Redesigning a minibinder against a DUF433 domain-containing protein

The surface that the binder covers on its target, a DUF433 domain-containing protein from Alphaproteobacteria, is made of short helical stretches and loops. It offers a hydrophobic patch flanked by polar and acidic side chains, along with a segment near the N terminus. The binder is a helical miniprotein of 94 residues. Every structure and outcome described here is computed, and none comes from a measurement.

Target sequence: MTIKVAVRSDVVCDPTVMSGDPVVRGTRVPAETILAYLRAGYSAQEIFTDYPSLPIDGIDAVIRWAEATHGADWRSPETAAADR

Starting binder sequence: MSPWARELRAIAANPRLSLEEKKRLFREVTRRHMERLLTRYYERQAQEIRDAGFGEEETRENLEYLEEIIRKYARIIEEEEPRMFRRVLREVQQ

In silico complex, binder last:
């Protein structure tokens, strides 16, 4: 039986926030921006230094979103290369 | 620039501090800010759990998640300081 963890952060699209771009709920921080930091190999501390408004599990929320959006290999340079 | 990033750059740029002193202060500032983030997160999420009116099982599951996140990020504070220090030092001192 799976229990919903209601206090877990997530990535949401709200038309009134960043024109509906995916953001970490409760912030204006774009999920794509955090994903770019993760792909570049930045640490959690480096990300929080630049985006201190993130909830502490906000990076985990972006990782779950990235896996759902881009698949299990969301960190891969192949994703970046496919966009060239 | 965040107050955290500003504090770190001020440490890195201070010519009166030895490299070892900069390293120590950098760790202290980073720990202070991470602890503030953890505390804010804990207080916010604990309040949400109270306000949700969860039954016993849901309360336990949400508290377990909260504690897991706190443990994870407490460990990360200890593991990731050296990389950020080297980067900030390089950016300030060229």
């Amino acid at each position: 039986m799976t229990i919903k963890v209601a206090v877990r952060s997530d990535v949401v699209c709200d038309p009134t926030v960043m024109s509906g771009d995916p953001v970490v709920r409760g912030t204006r921080v774009p999920a794509e921006t955090i994903l770019a930091y993760l792909r570049a190999g930045y640490s959690a501390q480096e990300i929080f230094t630049d985006y201190p408004s993130l909830p502490i599990d906000g990076i985990d929320a972006v990782i779950r979103w990235a896996e759902a959006t881009h698949g299990a290999d969301w960190r891969s340079p192949e994703t970046a290369a496919a966009d060239r | 620039m965040s107050p955290w990033a500003r504090e770190l750059r001020a440490i890195a740029a201070n010519p009166r501090l030895s490299l070892e002193e900069k390293k120590r202060l950098f760790r202290e500032v980073t720990r202070r800010h991470m602890e503030r983030l953890l505390t804010r997160y804990y207080e916010r999420q604990a309040q949400e759990i109270r306000d949700a009116g969860f039954g016993e099982e849901e309360t336990r599951e949400n508290l377990e998640y909260l504690e897991e996140i706190i443990r994870k990020y407490a460990r990360i504070i200890e593991e990731e300081e050296p990389r950020m220090f080297r980067r900030v030092l390089r950016e300030v001192q060229q």

In the starting model, the binder's second and third helices cover target Phe48 and Ile56, while the third also makes polar contacts with target Glu46, Asp57 and Asp60. Each round mutates the parent sequence, meaning the best design so far, and is judged against it. Residues belong to the binder unless identified as the target's.

Round 1 tests Met34Ser/Ile76Thr/Arg87Trp. Met34, in the second helix, rests on target Phe48. In the third, the backbone of Ile76 hydrogen-bonds to target Gln45, and Arg87 lies against target Tyr42 while forming a salt bridge with target Glu46. Predicted binding is much weaker, and the variant cannot be placed reliably on the target. Losing both a hydrophobic contact and a charge pair is a plausible cause, though the mutations cannot be judged separately.

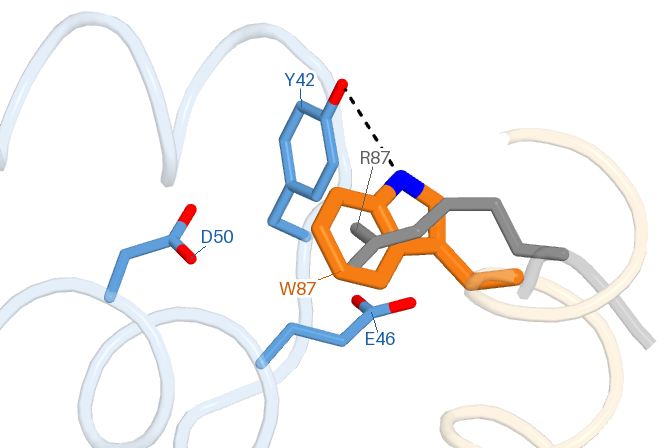
Arg87Trp near target Tyr42, Glu46 and Asp50, with the old side chain gray, the new one orange and target residues blue. Here and below, any dashes link polar atoms that lie close in one sampled model; the text goes by what most predictions agree on, which may be fewer bonds.

Round 2 introduces Glu48Trp/Asn62Val/Glu80Lys. Glu48 has no stable partner, Asn62 hydrogen-bonds to the backbone of target Ala6 and Val7, and Glu80 bonds to target Ser43 and the backbone of target Ala44. The variant is inferior by the score. Trp48 reaches target Ala6 and Val7, but Val62 keeps only a packing contact with target Val7, and Lys80 disengages. The added packing probably fails to repay the lost hydrogen bonds.

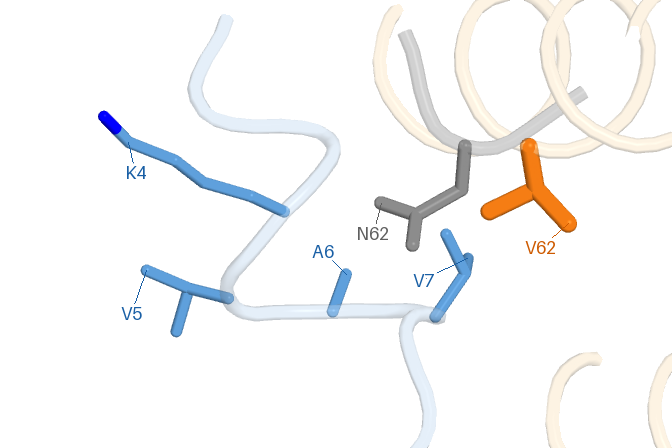
Asn62Val beside target Lys4, Val5, Ala6 and Val7.

Round 3 makes one mutation, Ile77Phe, at a third-helix position that only grazes target Gln45. Predicted binding is essentially unchanged, and the starting design remains the parent sequence. The ring settles against target Gln45 and Phe48, so extra contact need not bring an advantage.

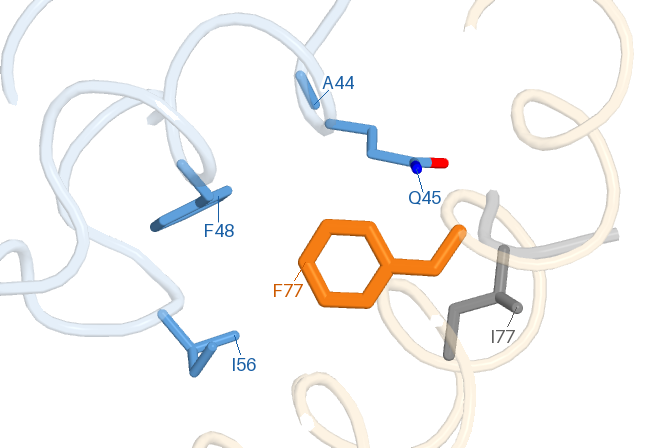
Ile77Phe with target Ala44, Gln45, Phe48 and Ile56.

In round 4, Leu38Tyr replaces a second-helix leucine that touches target Ile56. Predicted binding is much stronger, and this variant becomes the parent sequence. Tyr38 touches the same isoleucine. Elsewhere, Thr30 gains a hydrogen bond to target Gln45 and Tyr73 reaches target Ala44 and Ile59, while Ser2 leaves target Pro52 and Leu37 leaves target Ile56. The larger side chain may therefore act indirectly, by adjusting how the helices sit.

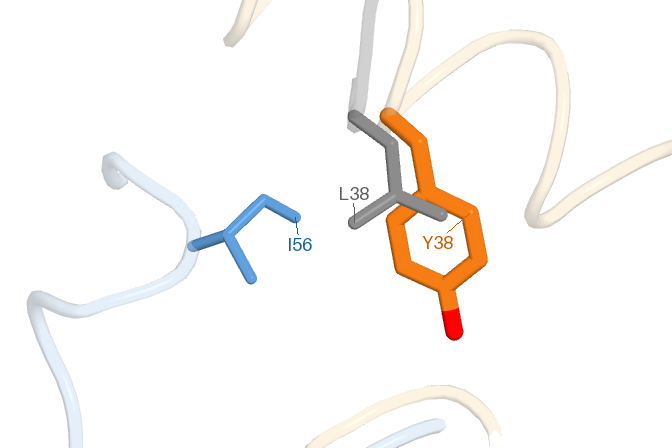
Leu38Tyr next to target Ile56.

Round 5 tries Ile69Met in the third helix, where the isoleucine lies against target Ile56 and Asp57. The two designs are level by the score, so the mutation is not kept. Methionine holds the same partners, but the binder shifts. Among other changes, Trp4 gains target Glu46 and Met34 loses target Phe48, and such exchanges may cancel out.

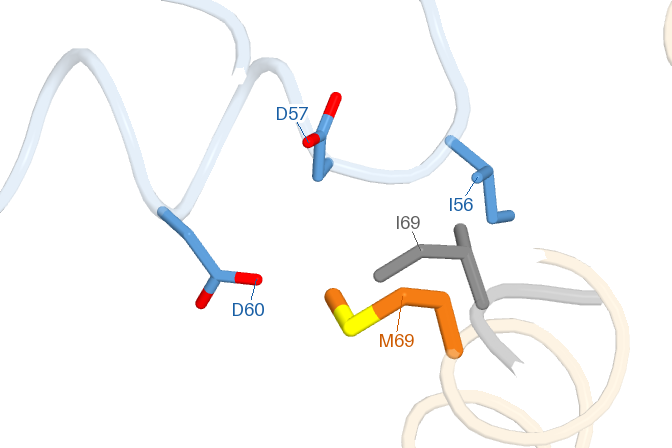
Ile69Met with target Ile56, Asp57 and Asp60.

Round 6 combines Trp4Phe/Tyr38Leu/Ile77Pro. In the parent sequence, Trp4 of the first helix covers target Gln45 and Thr49, Tyr38 meets target Ile56, and Ile77 contacts target Ala44 and Gln45. The result is far inferior by the score. In a shifted pose, Phe4 retains only target Thr49, Leu38 still meets target Ile56, and Pro77 has no lasting contact. Proline lacks the amide hydrogen that a helix needs and may distort the third helix, although the other mutations could contribute.

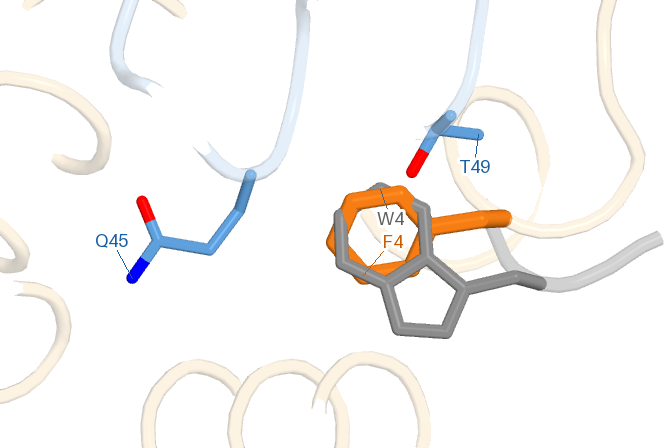
Trp4Phe beside target Gln45 and Thr49.

Round 7 brings Glu7Arg/Glu48Gln/Ile69Met. Neither glutamate engages the target consistently, whereas Ile69 sits on target Ile56 and Asp57. Predicted binding hardly changes, and the parent sequence stands. Arg7 and Gln48 also find no partner, and Met69 keeps the isoleucine's contacts as the binder shifts much as in round 5. This suggests that the two charge changes matter little.

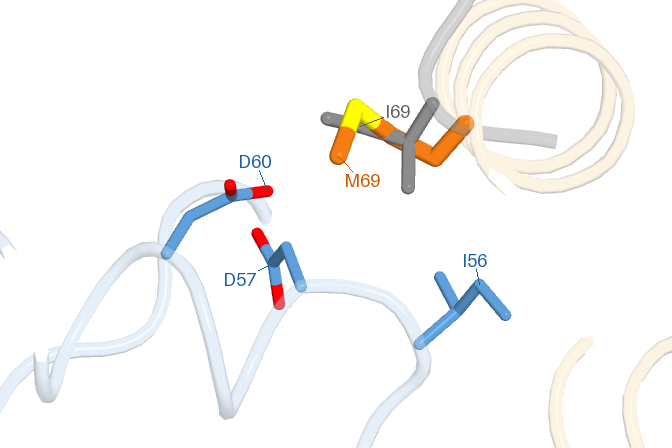
Ile69Met alongside target Ile56, Asp57 and Asp60.

The mutations of round 8 are Trp4Leu/Lys72Asn/Tyr73Ile. Trp4 lies on target Gln45 and Thr49, and Lys72 forms a salt bridge with target Asp60. Tyr73 hydrogen-bonds to that same aspartate and nestles among target Ala44, Phe48, Ile56 and Ile59. Predicted binding is far weaker, with no dependable bound arrangement. Asparagine lacks the charge and isoleucine lacks both ring and hydroxyl, so the grip around target Asp60 is probably lost. The smaller residue at position 4 may add to the damage.

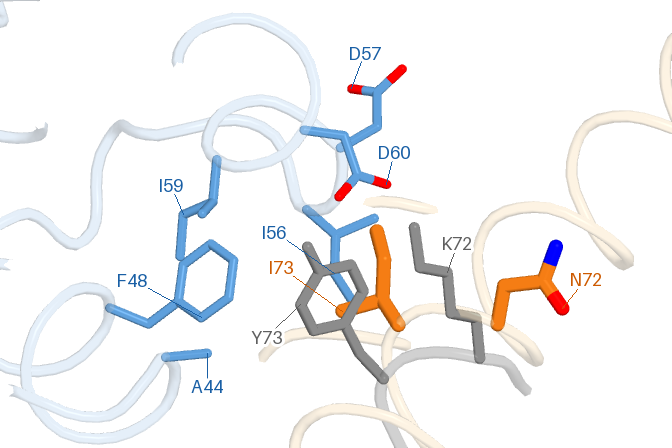
Tyr73Ile and Lys72Asn with target Ala44, Phe48, Ile56, Asp57, Ile59 and Asp60.

Round 9 tests Arg40Val/Phe54Met/Glu61Asp. Arg40 brushes target Pro52, the loop residue Phe54 rests on target Ala6, and Glu61 touches target Ile3. By the score this design is far inferior, and its position on the target is uncertain. These modest contacts do not readily explain so large a loss, though valine and aspartate both favor helices less than the residues they replace.

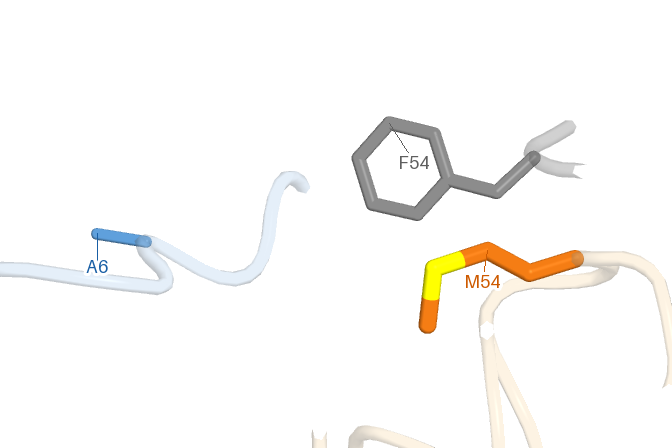
Phe54Met near target Ala6.

Round 10 examines His33Gln, at a second-helix position in marginal contact with target Thr49. Predicted binding stays about the same, and histidine is retained. Gln33 leans on target Gln45, and the binder moves so that Tyr41 gains target Phe48 while Met34 loses it and Tyr38 leaves target Ile56. Gains and losses appear to balance.

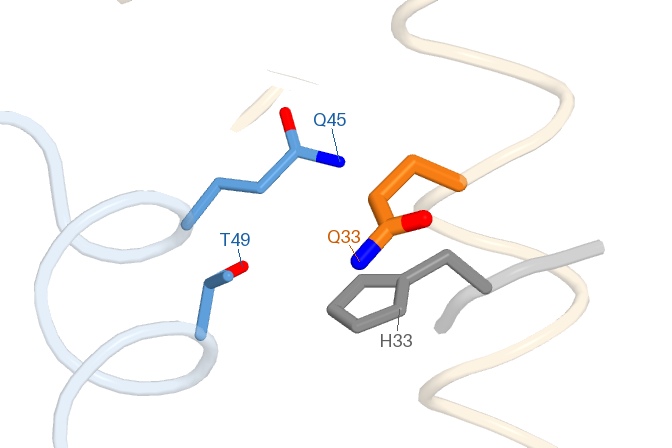
His33Gln with target Gln45 and Thr49.

Round 11 applies Glu58Pro/Asn62Ser/Glu80Lys along the third helix. Glu58 just reaches target Lys4, Asn62 bonds to the backbone of target Ala6, and Glu80 lies against target Ser43 and bonds to the backbone of target Ala44. Much weaker predicted binding follows, and no trustworthy complex emerges. Asn62 and Glu80 were also replaced in round 2, which hints that their hydrogen bonds matter, but a helical proline is another possible cause.

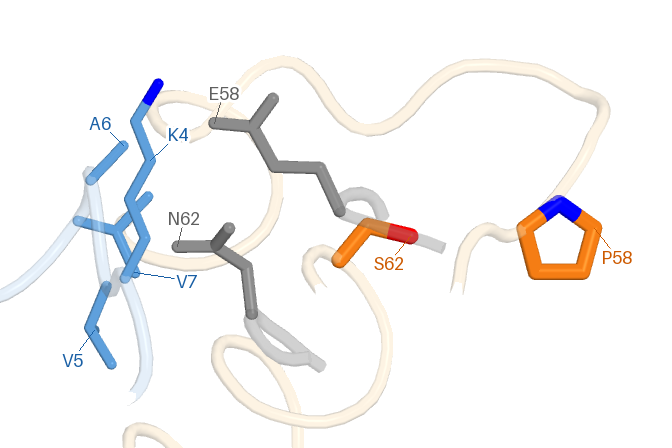
Asn62Ser and Glu58Pro, with the variant laid onto the earlier design's pose, near target Lys4, Val5, Ala6 and Val7.

In round 12, Tyr65Phe removes a single hydroxyl group from the third helix. Tyr65 contacts target Val5 and Arg8 and hydrogen-bonds to target Asp57. Predicted binding is weaker. Phe65 touches only target Ile3, and both Phe54 and Asn62 lose their contacts with target Ala6. Since nothing else is mutated, the hydroxyl's bond to the aspartate probably holds the ring in place and helps align its neighbors.

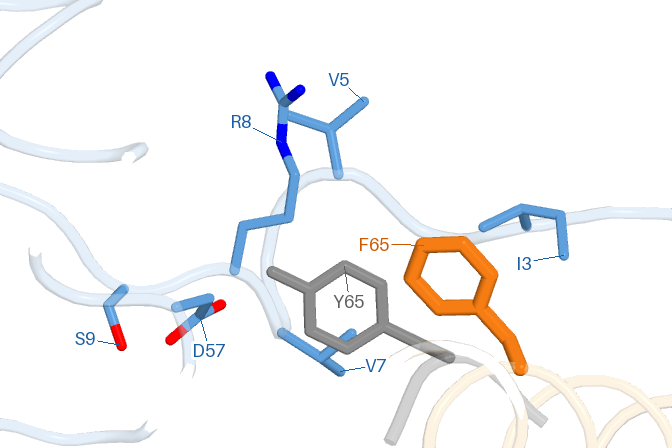
Tyr65Phe among target Ile3, Val5, Val7, Arg8, Ser9 and Asp57.

Round 13 makes Ile76Trp, replacing a side chain that lightly touches target Ala44. This variant is inferior by the score. The tryptophan finds no stable partner, and the binder shifts, making some new contacts but losing others, including the bond from Thr30 to target Gln45. The bulky ring seems to disturb the fit without contributing an interaction of its own.

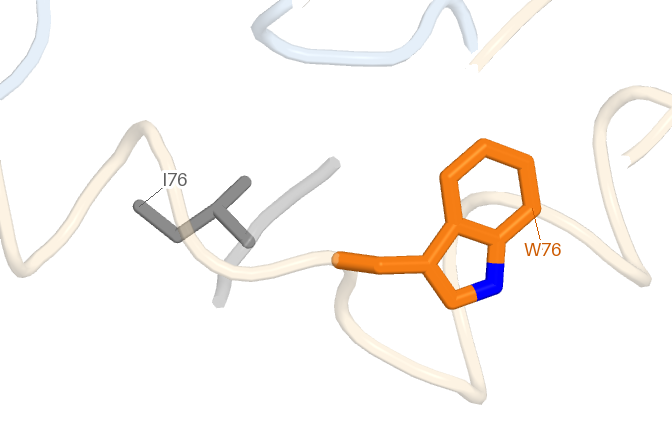
Ile76Trp, with the old binder laid onto the new pose and no target residue close enough to be drawn.

Round 14 joins Ser2Thr/Glu80Lys/Arg87Leu. Ser2 skims target Thr49, Glu80 engages target Ser43 and Ala44, and Arg87 pairs with target Glu46. Predicted binding becomes much weaker, leaving no reliable model of the contacts. Leucine cannot form the salt bridge, and lysine cannot accept a hydrogen bond as glutamate does, so this end of the third helix likely loses its anchorage.

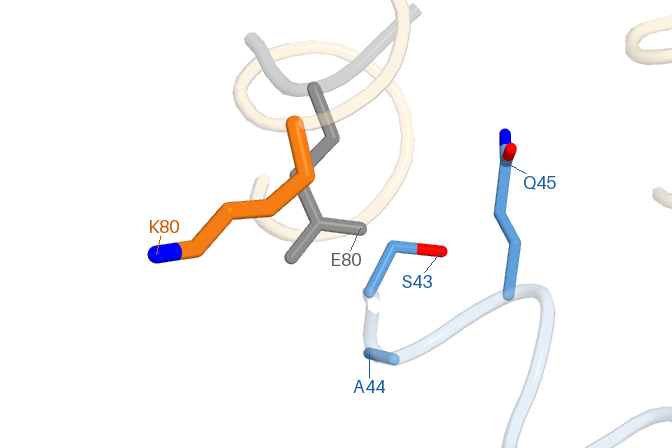
Glu80Lys beside target Ser43, Ala44 and Gln45.

Round 15 tries Met34Val/Lys72Arg/Met84Leu. Met34 contacts target Phe48, Lys72 pairs with target Asp60, and Met84 lies along target Gln45 and Glu46. The design is far inferior by the score, and its binding geometry is unresolved. Each mutation preserves chemical class, so shape may be responsible: shorter, branched side chains might not reach where flexible methionines do. No single mutation can be blamed.

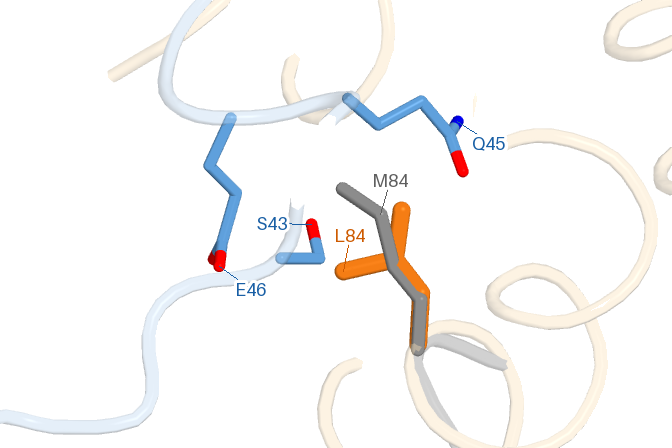
Met84Leu, with the variant laid onto the earlier design's pose, near target Ser43, Gln45 and Glu46.

Round 16 introduces Glu61Met/Tyr65Glu/Tyr73Gln. Glu61 touches target Ile3, Tyr65 bonds to target Asp57, and Tyr73 covers the hydrophobic patch while bonding to target Asp60. Predicted binding is far weaker, and the binder finds no convincing placement. The likely reasons are the loss of both aromatic rings and the arrival of a negative charge near target Asp57.

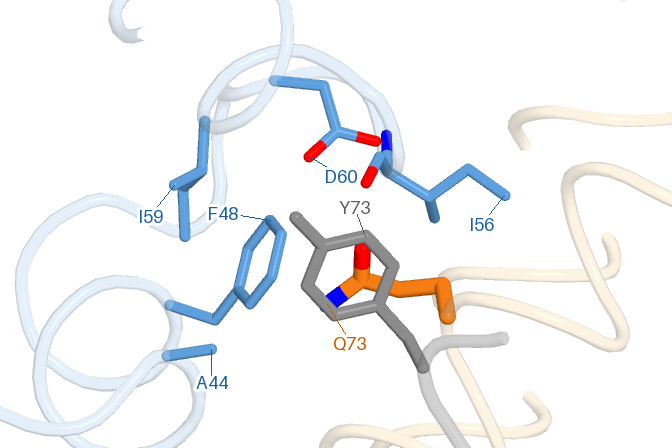
Tyr73Gln with target Ala44, Phe48, Ile56, Ile59 and Asp60.

Round 17 combines His33Gln/Tyr38Leu/Ile69Met. His33 grazes target Thr49, Tyr38 rests on target Ile56, and Ile69 contacts target Ile56 and Asp57. Predicted binding is stronger, and the variant becomes the parent sequence. Gln33 now hydrogen-bonds to target Gln45 and Thr49, Met69 keeps the isoleucine's partners, and Leu38 only brushes target Ile56. The binder shifts, bringing Tyr41 onto target Phe48 in place of Met34. Neither His33Gln nor Ile69Met helps alone, so the gain seems to depend on the combination. Perhaps tyrosine at position 38 suits the earlier pose, while the smaller leucine lets this one settle.

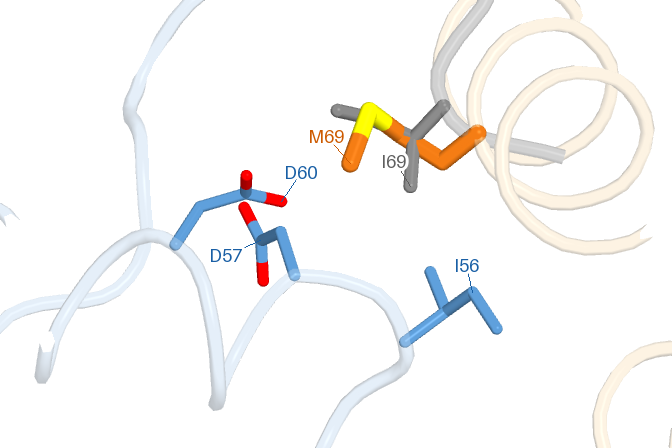
Ile69Met next to target Ile56, Asp57 and Asp60.

The round 17 design is the best overall, far superior to the start by the score and with a confidently predicted interface. Because position 38 has returned to leucine, it differs from the start only by His33Gln/Ile69Met.

Final binder sequence: MSPWARELRAIAANPRLSLEEKKRLFREVTRRQMERLLTRYYERQAQEIRDAGFGEEETRENLEYLEEMIRKYARIIEEEEPRMFRRVLREVQQ

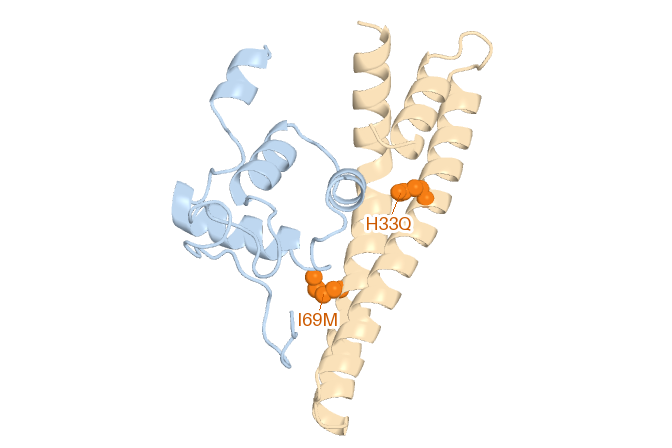
The whole final complex, with the target pale blue, the binder pale orange and side chains that differ from the start as orange spheres.

The predictions favor a binder that covers target Phe48 and Ile56 with hydrophobic and aromatic side chains, here Leu37, Tyr41, Leu66, Met69, Ile70 and Tyr73. Around that patch they favor a partner for each acidic group in the site: Tyr65 for target Asp57, Lys72 and Tyr73 for target Asp60, and Arg87 for target Glu46. Of these, only the Tyr65 hydroxyl is tested in isolation. Gln33 supplies hydrogen bonds to target Gln45 and Thr49, Glu80 accepts one from the backbone of target Ala44, and the large side chains of Trp4 and Met84 lie along the same target helix.

The predictions disfavor removing the tyrosines at 65 and 73 or placing tryptophan at 76. On the evidence of combined mutations, they also disfavor lysine at 80, loss of the salt bridges, replacement of Asn62 and proline in the third helix. Positions 33, 38 and 69 are best chosen together, since the modelled value of each appears to depend on the others.